Interviewer: What surface does this 64-residue minibinder cover on its target, a DUF406 family protein from Paraferrimonas?

The target: MSNDNPLTQVADCCGNFVEIGTVISETDTEMTLNFGDINEASLAQLELQRQAIVARFDNAQVKQVEANGQLQLQVIFEVAAEKLIYQMSLR

The starting binder: SSKKKAIKIFRKILLQIIIFLAKILDKMEKNGEDIEIAKKIIETMADSALENYKNFRKKVEENQ

Predicted complex (target, then binder):
């Protein structure tokens, strides 16, 4: 309830590094990687990323998902910091 | 329960450290700076902080 106060909204004009609870929180531990159409190439790319994630983040849970002909890797990191570290590595 | 609270506190501290490092990269990108070297340094610092958290977590779990 108190999280709706205008101060939080006003403080965010310059962006993504302001510590707003709705932007980066301790519960923000999940992400989905998309690999496109399901074929041998996309499956190989998924496996490379799966291996890289589990080697770097020892408690990360990864699940291959195939939906609407699209290949995805769903990742649940142990802590939000790991997700942010991984996202920084993709820059 | 007390040890679980310590882990939660460490997770908060770790997250703030990583946010701070990410903010440095964001600022450099906004300024048009090349982030290649800074990214490598920041990733090393982030990995070290994560390793410290994992060592602390492992120690707490072994003592339960």
């Amino acid at each position: 309830m108190s999280n709706d106060n205008p101060l939080t909204q006003v403080a965010d004009c310059c962006g993504n590094f302001v510590e707003i609870g709705t932007v980066i929180s301790e519960t923000d531990t999940e992400m989905t990687l998309n690999f496109g159409d399901i074929n041998e190439a996309s499956l190989a790319q998924l496996e490379l990323q799966r291996q890289a994630i589990v080697a770097r983040f020892d408690n990360a849970q990864v699940k291959q998902v195939e939906a609407n002909g699209q290949l995805q890797l769903q990742v649940i990191f142990e802590v939000a910091a790991e997700k942010l570290i991984y996202q920084m590595s993709l820059r | 329960s007390s040890k679980k609270k310590a882990i939660k506190i460490f997770r908060k501290i770790l997250l703030q450290i990583i946010i701070f490092l990410a903010k440095i990269l964001d600022k450099m990108e906004k300024n048009g700076e090349d982030i290649e070297i800074a990214k490598k340094i920041i990733e090393t610092m982030a990995d070290s902080a994560l390793e410290n958290y994992k060592n602390f977590r492992k120690k707490v779990e072994e003592n339960q």

Designer: Its two helices cover a largely hydrophobic helix face, including target Ala81, Leu84, Ile85 and Met88. Around it lie the target's charged Glu26, Arg56, Asp58, Glu78, Glu82 and Arg91. All structures, and all verdicts on binding, are computed rather than measured.

Interviewer: What does the first step, I19E/L21M/L50A, do to affinity?

Designer: Lowers it sharply, by prediction. Binder Leu50 rests against target Phe57, Glu82 and Ile85, whereas alanine only grazes Ile85. Glu19 loses target Leu84 and puts charge beside a greasy surface, while Met21 stays marginal. Either loss could matter, so we keep the start.

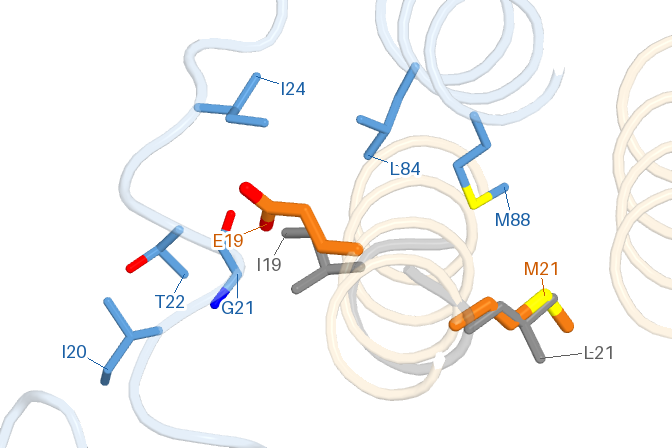
I19E and L21M near target Ile24, Leu84 and Met88, with old side chains gray, new ones orange and target residues blue. Dashes in these pictures mark polar contacts in a single prediction; the text counts only contacts that most of the models share.

Interviewer: Does K12H/L21M/I42W bind more tightly than the running best?

Designer: No, less tightly in the prediction. His12 gains hydrogen bonding to target Glu26, and Trp42 reaches Ile85 as well as Met88. But Met21 drifts off the target, and binder Arg57 loses its salt bridge to target Asp58. The bulky tryptophan may disturb the fit.

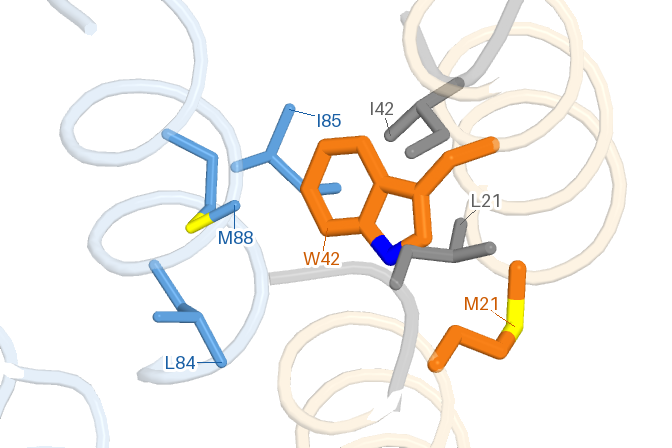
I42W and L21M beside target Leu84, Ile85 and Met88.

Interviewer: Which direction does binding move with E36T/E43L?

Designer: Upward, as modelled, making this the running best. Binder Glu43 only skims the surface, whereas leucine settles against target Met88 and Ser89. Trading charge for a hydrophobic side chain plausibly extends the core, though Thr36, away from the interface, could contribute.

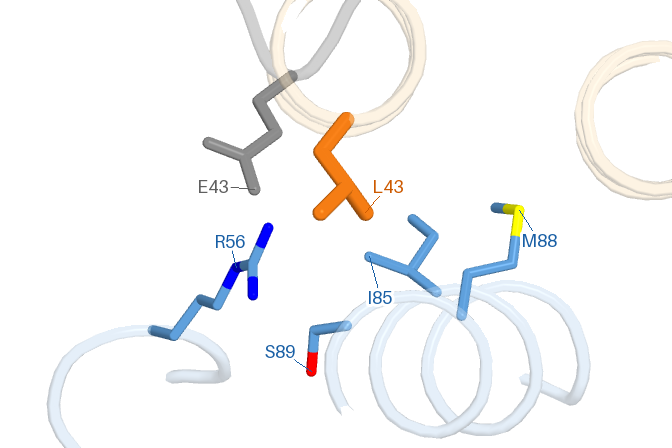
E43L among target Arg56, Ile85, Met88 and Ser89.

Interviewer: Would K27N/K30R/K39G tighten or loosen the grip?

Designer: Loosen it, the prediction says. Binder positions 27 and 30 make no lasting contact either way. Lys39, however, hydrogen-bonds to the backbone of target Ser89 and Arg91. Glycine cannot reach, and may weaken the helix too, as binder Leu25 and Ile42 both leave target Met88.

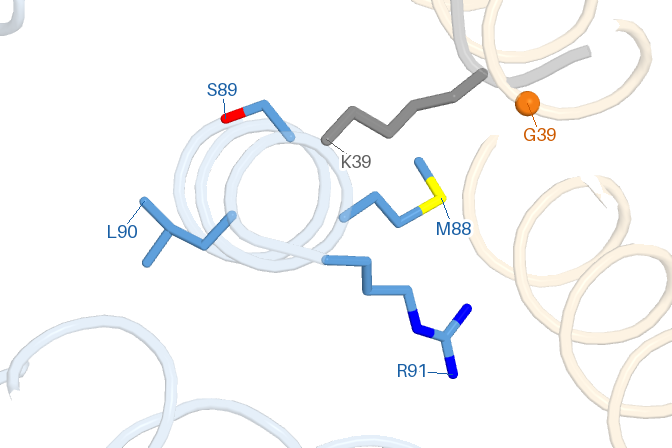
K39G near target Met88, Ser89, Leu90 and Arg91.

Interviewer: Is E29H/I42V/L50F worth it?

Designer: Probably not; binding is predicted to fall steeply. His29 trades a salt bridge with target Arg91 for contact with Phe17, while Val42 still meets Met88. Phe50 loses target Phe57, and nearby binder Lys54 loses its bridges to Asp58 and Glu82. The ring may fit poorly there.

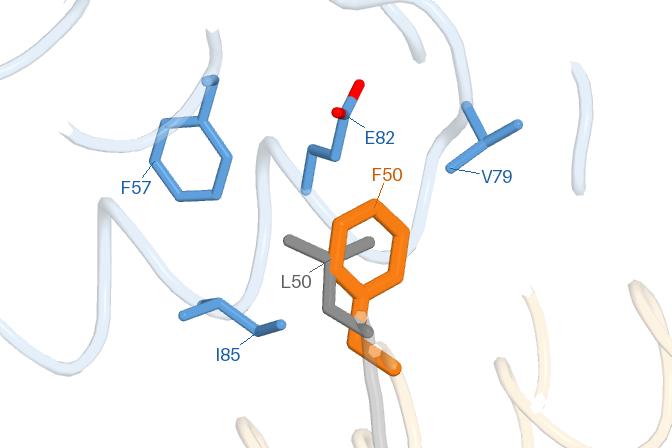
L50F among target Phe57, Val79, Glu82 and Ile85.

Interviewer: Tell me whether L15Y/D47Q gains or loses affinity.

Designer: Neither; predicted affinity is about level, so the running best stands. Tyr15 keeps target Ala80 and exchanges Glu26 and Ala81 for Ser25 and Leu84. Gln47 still touches target Arg56 without the salt bridge, while binder Arg11 gains one with Glu26. The changes may offset each other.

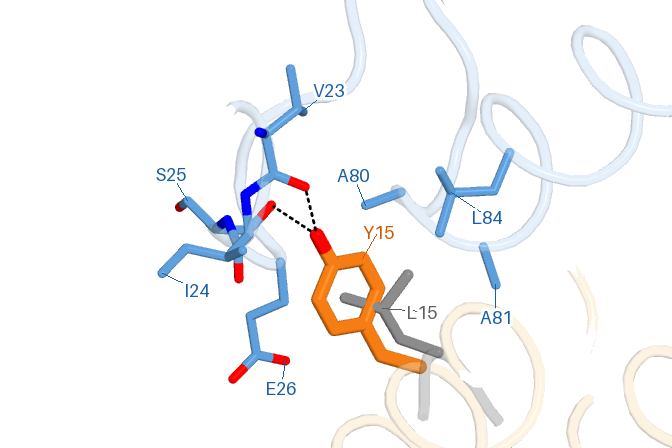
L15Y near target Ser25, Glu26, Ala80, Ala81 and Leu84.

Interviewer: What does A46I/L50W do to affinity?

Designer: It causes a large predicted drop, and the binder can no longer be placed reliably. Binder Ala46 and Leu50 both lie against target Ile85, so enlarging them together probably overfills the space.

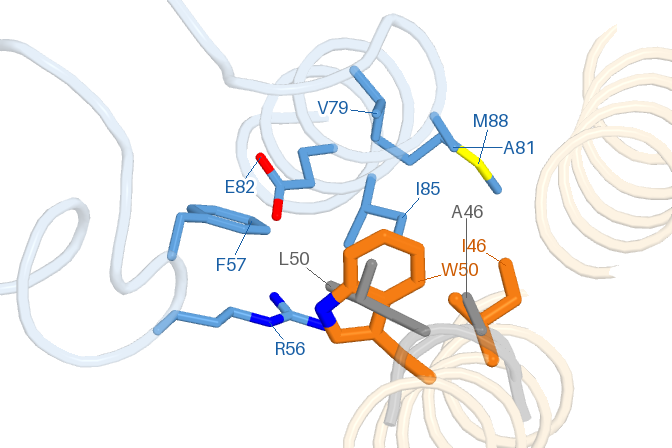
A46I and L50W near target Phe57, Glu82 and Ile85.

Interviewer: Does K12R/K23R/I35T bind more tightly?

Designer: No, about as tightly, by prediction. Arg23 finds a backbone hydrogen bond at target Phe17, but Arg12 only brushes Glu26, and Thr35 loses a faint touch on Arg91. These peripheral exchanges seem to add up to little.

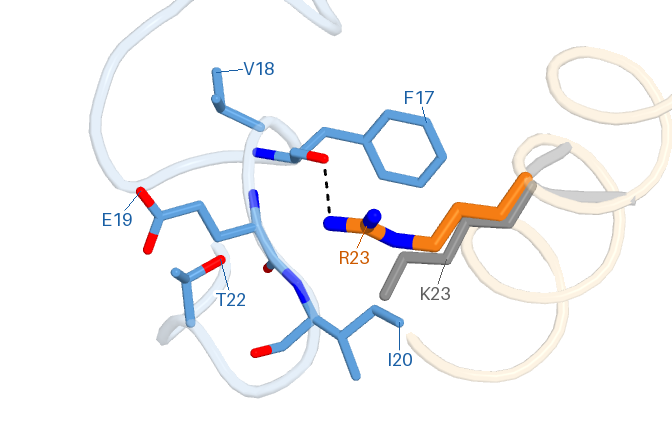
K23R near target Phe17, Val18 and Glu19.

Interviewer: Which way does binding move with L14I/L15W/K30R?

Designer: Nowhere; the prediction stays flat. Trp15 spreads farther, adding target Ile24, Ser25 and Leu84, while Arg30 stays clear. Yet Ile14 eases off target Ala81, and binder Arg11 and Tyr53 leave Val79. A ring seems to fit at position 15, with no net benefit here.

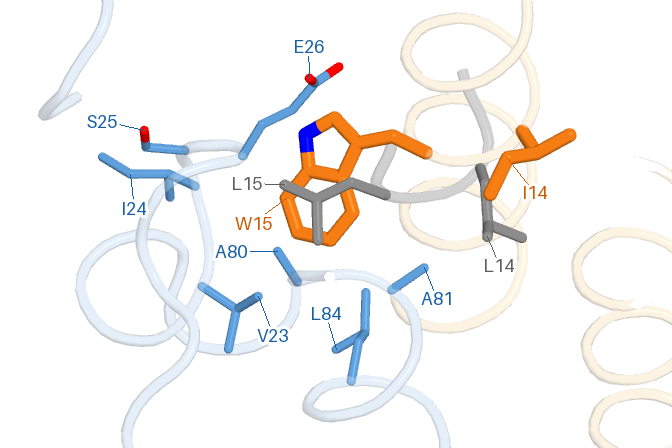
L15W and L14I around target Ile24, Glu26, Ala81 and Leu84.

Interviewer: Would L14M/L21I/I42T tighten or loosen the grip?

Designer: Neither, according to the prediction. Flexible Met14 covers target Ala81 as leucine does, and Ile21 remains marginal. Thr42 only grazes target Met88, which binder Leu25 also leaves, so some thinning there appears tolerable. Binder Arg11 gains a possibly compensating bridge to Glu26.

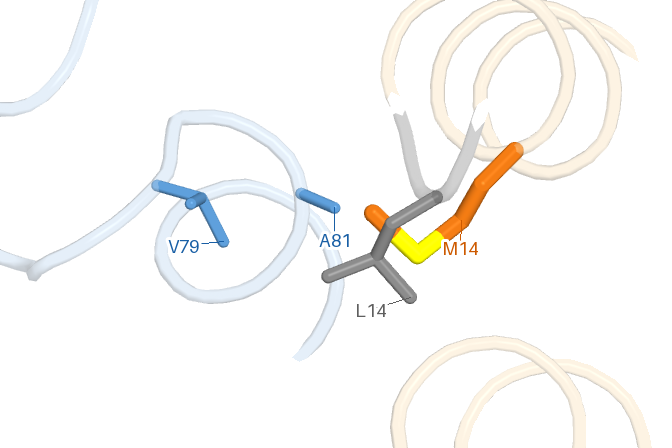
L14M beside target Val79 and Ala81.

Interviewer: How about K23L/L25G/R57V? Worth it?

Designer: Probably not; weaker binding is expected. Leu23 merely brushes target Val18. Gly25 abandons Met88, as does binder Ile42, and Val57 cannot replace arginine's salt bridge to target Glu78. Contact is lost at both ends of the site, and glycine may also loosen the helix.

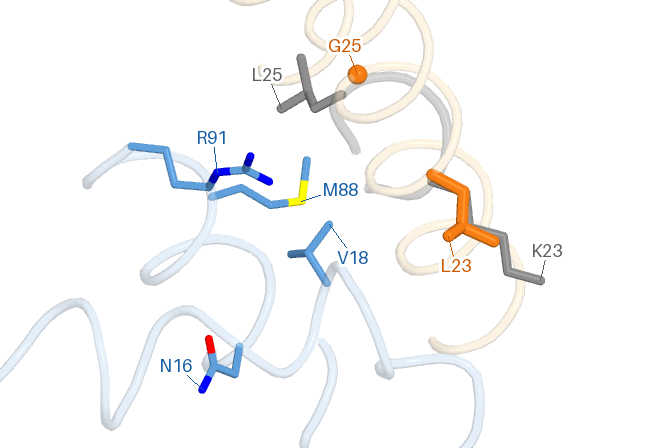
K23L and L25G near target Asn16, Val18, Met88 and Arg91.

Interviewer: Does L14W/I42W gain or lose affinity?

Designer: It loses a great deal, as modelled. Trp14 leaves target Ala81. Trp42 touches Leu84, Ile85 and Met88, but binder Ile18 loses Ile85 and Ala22 loses Met88. I infer that the large rings displace their neighbours.

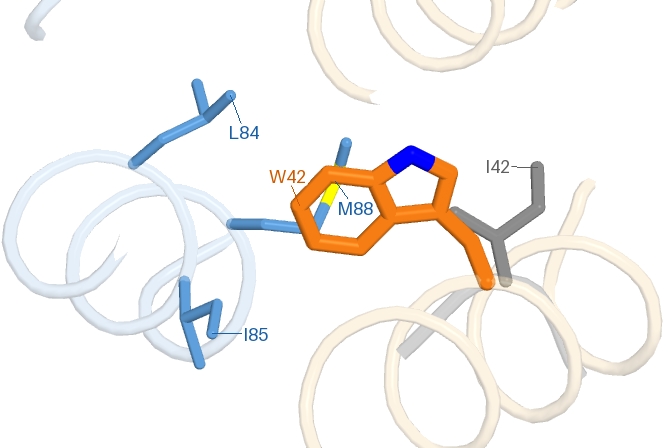
I42W against target Leu84, Ile85 and Met88.

Interviewer: What does K12R/I17T/E51R do to affinity?

Designer: Raises it, by prediction, and this becomes the running best. None of the new side chains holds a steady contact, and position 12 gives up target Glu26. Elsewhere, binder Arg11 gains a salt bridge to Glu26 and Lys54 to Glu78. Added positive charge may suit this acidic region, but any effect looks indirect.

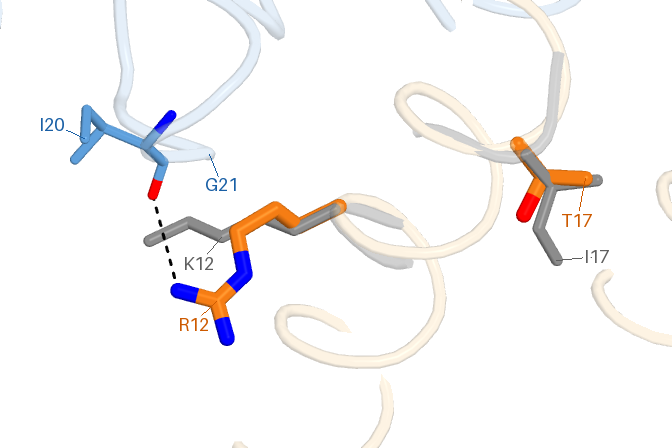
K12R and I17T, shown with target Ile20 and Gly21.

Interviewer: Does L25W/D47Y bind more tightly than that?

Designer: No, less tightly, the prediction says. Trp25 keeps target Met88 and adds Arg91. Tyr47 reaches Ile85 but forfeits the salt bridge to Arg56. Binder Lys39 also loses target Ser89, and Arg11 its bridge to Glu26. Extra bulk apparently fails to repay these polar links.

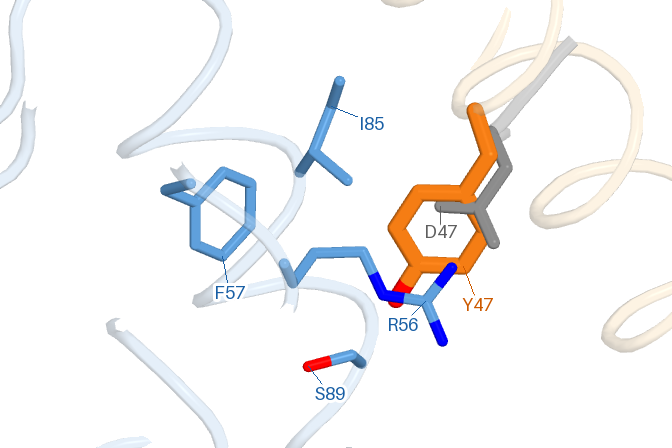
D47Y among target Arg56, Phe57, Ile85 and Ser89.

Interviewer: Which direction does binding take with R12L/I18Y/L50A?

Designer: Steeply downward in the prediction, and the binder shifts position. Leu12 stays clear, while Tyr18 adds target Ala81 and Met88, and binder Ile19 and Ala22 lose Leu84. Ala50 loses target Phe57 and scarcely reaches Glu82 and Ile85. Crowding in one place and a gap in another could explain it.

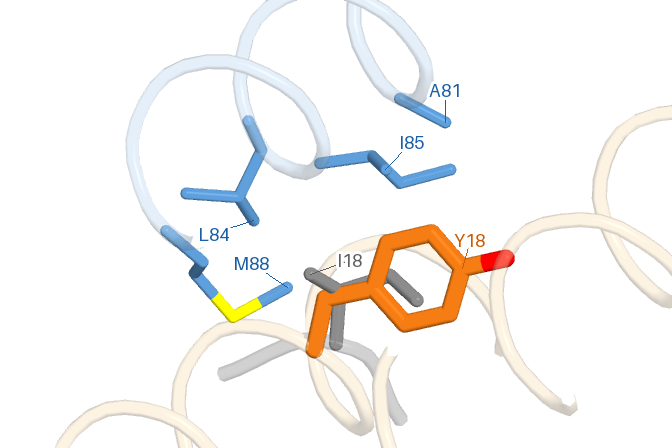
I18Y against target Ala81, Leu84, Ile85 and Met88.

Interviewer: Would I37V/K58R tighten or loosen the grip?

Designer: Neither, likely; predicted binding holds. Both swaps are conservative, at binder positions with no lasting target contact. Binder Ala22 slips off target Leu84 without evident cost.

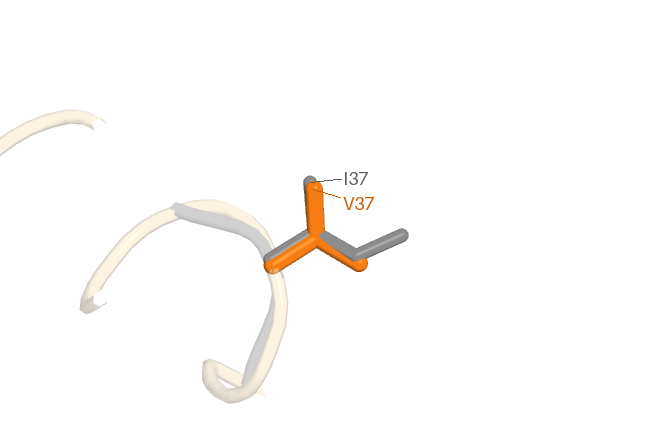
I37V, with no target residue close enough to draw.

Interviewer: And is I18V/D26K/I37V worth it?

Designer: Not for binding; no real change is expected. The smaller Val18 keeps target Leu84 and Ile85 and adds Ala81. Lys26 gives up the bridge to target Arg91 and meets Glu19 instead, and Val37 stays clear. That bridge seems dispensable in this combination.

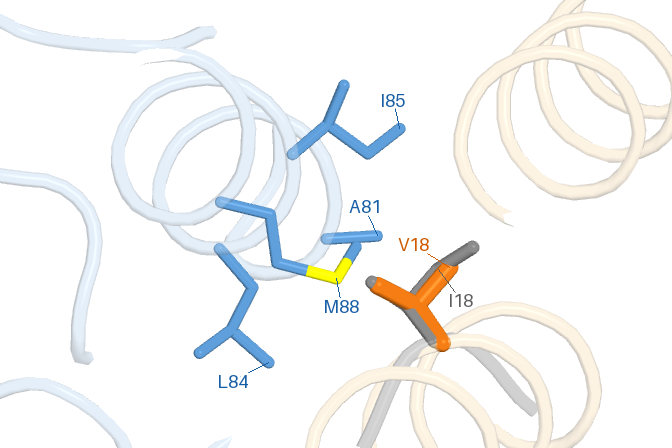
I18V beside target Ala81, Leu84, Ile85 and Met88.

Interviewer: Which design comes out best overall?

Designer: The one carrying E36T/E43L and K12R/I17T/E51R. It has a confidently modelled interface and is predicted to bind better than the start.

Its sequence: SSKKKAIKIFRRILLQTIIFLAKILDKMEKNGEDITIAKKIILTMADSALRNYKNFRKKVEENQ

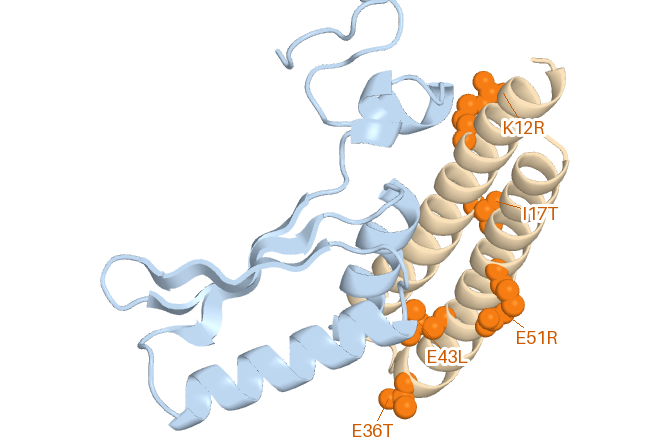
The final complex, with the target pale blue, the binder pale orange and the side chains that differ from the start as orange spheres.

Interviewer: So what does this target want from a binder?

Designer: The predictions favor modestly sized hydrophobic side chains over target Ala81, Leu84, Ile85 and Met88. On the binder, that means Leu14, Leu15, Ile18, Ile19, Ala22 and Leu25 in the first helix, and Ile42, Leu43, Ala46 and Leu50 in the second. Leucine looks best at 50, since every variant with something smaller or aromatic there falls sharply, though always alongside other swaps.

Around that core, they favor binder Arg11, Lys54 and Arg57 facing the target's acidic residues, Lys39 reaching the backbone at Ser89 and Arg91, and, less strictly, acidic side chains facing Arg56 and Arg91.

They argue against glycine at binder positions 25 and 39, charge at 19, and extra bulk at 18, 42 and 46, with the same caution about grouped swaps. Position 15 accepts a ring, but touching more of the target does not by itself improve predicted binding.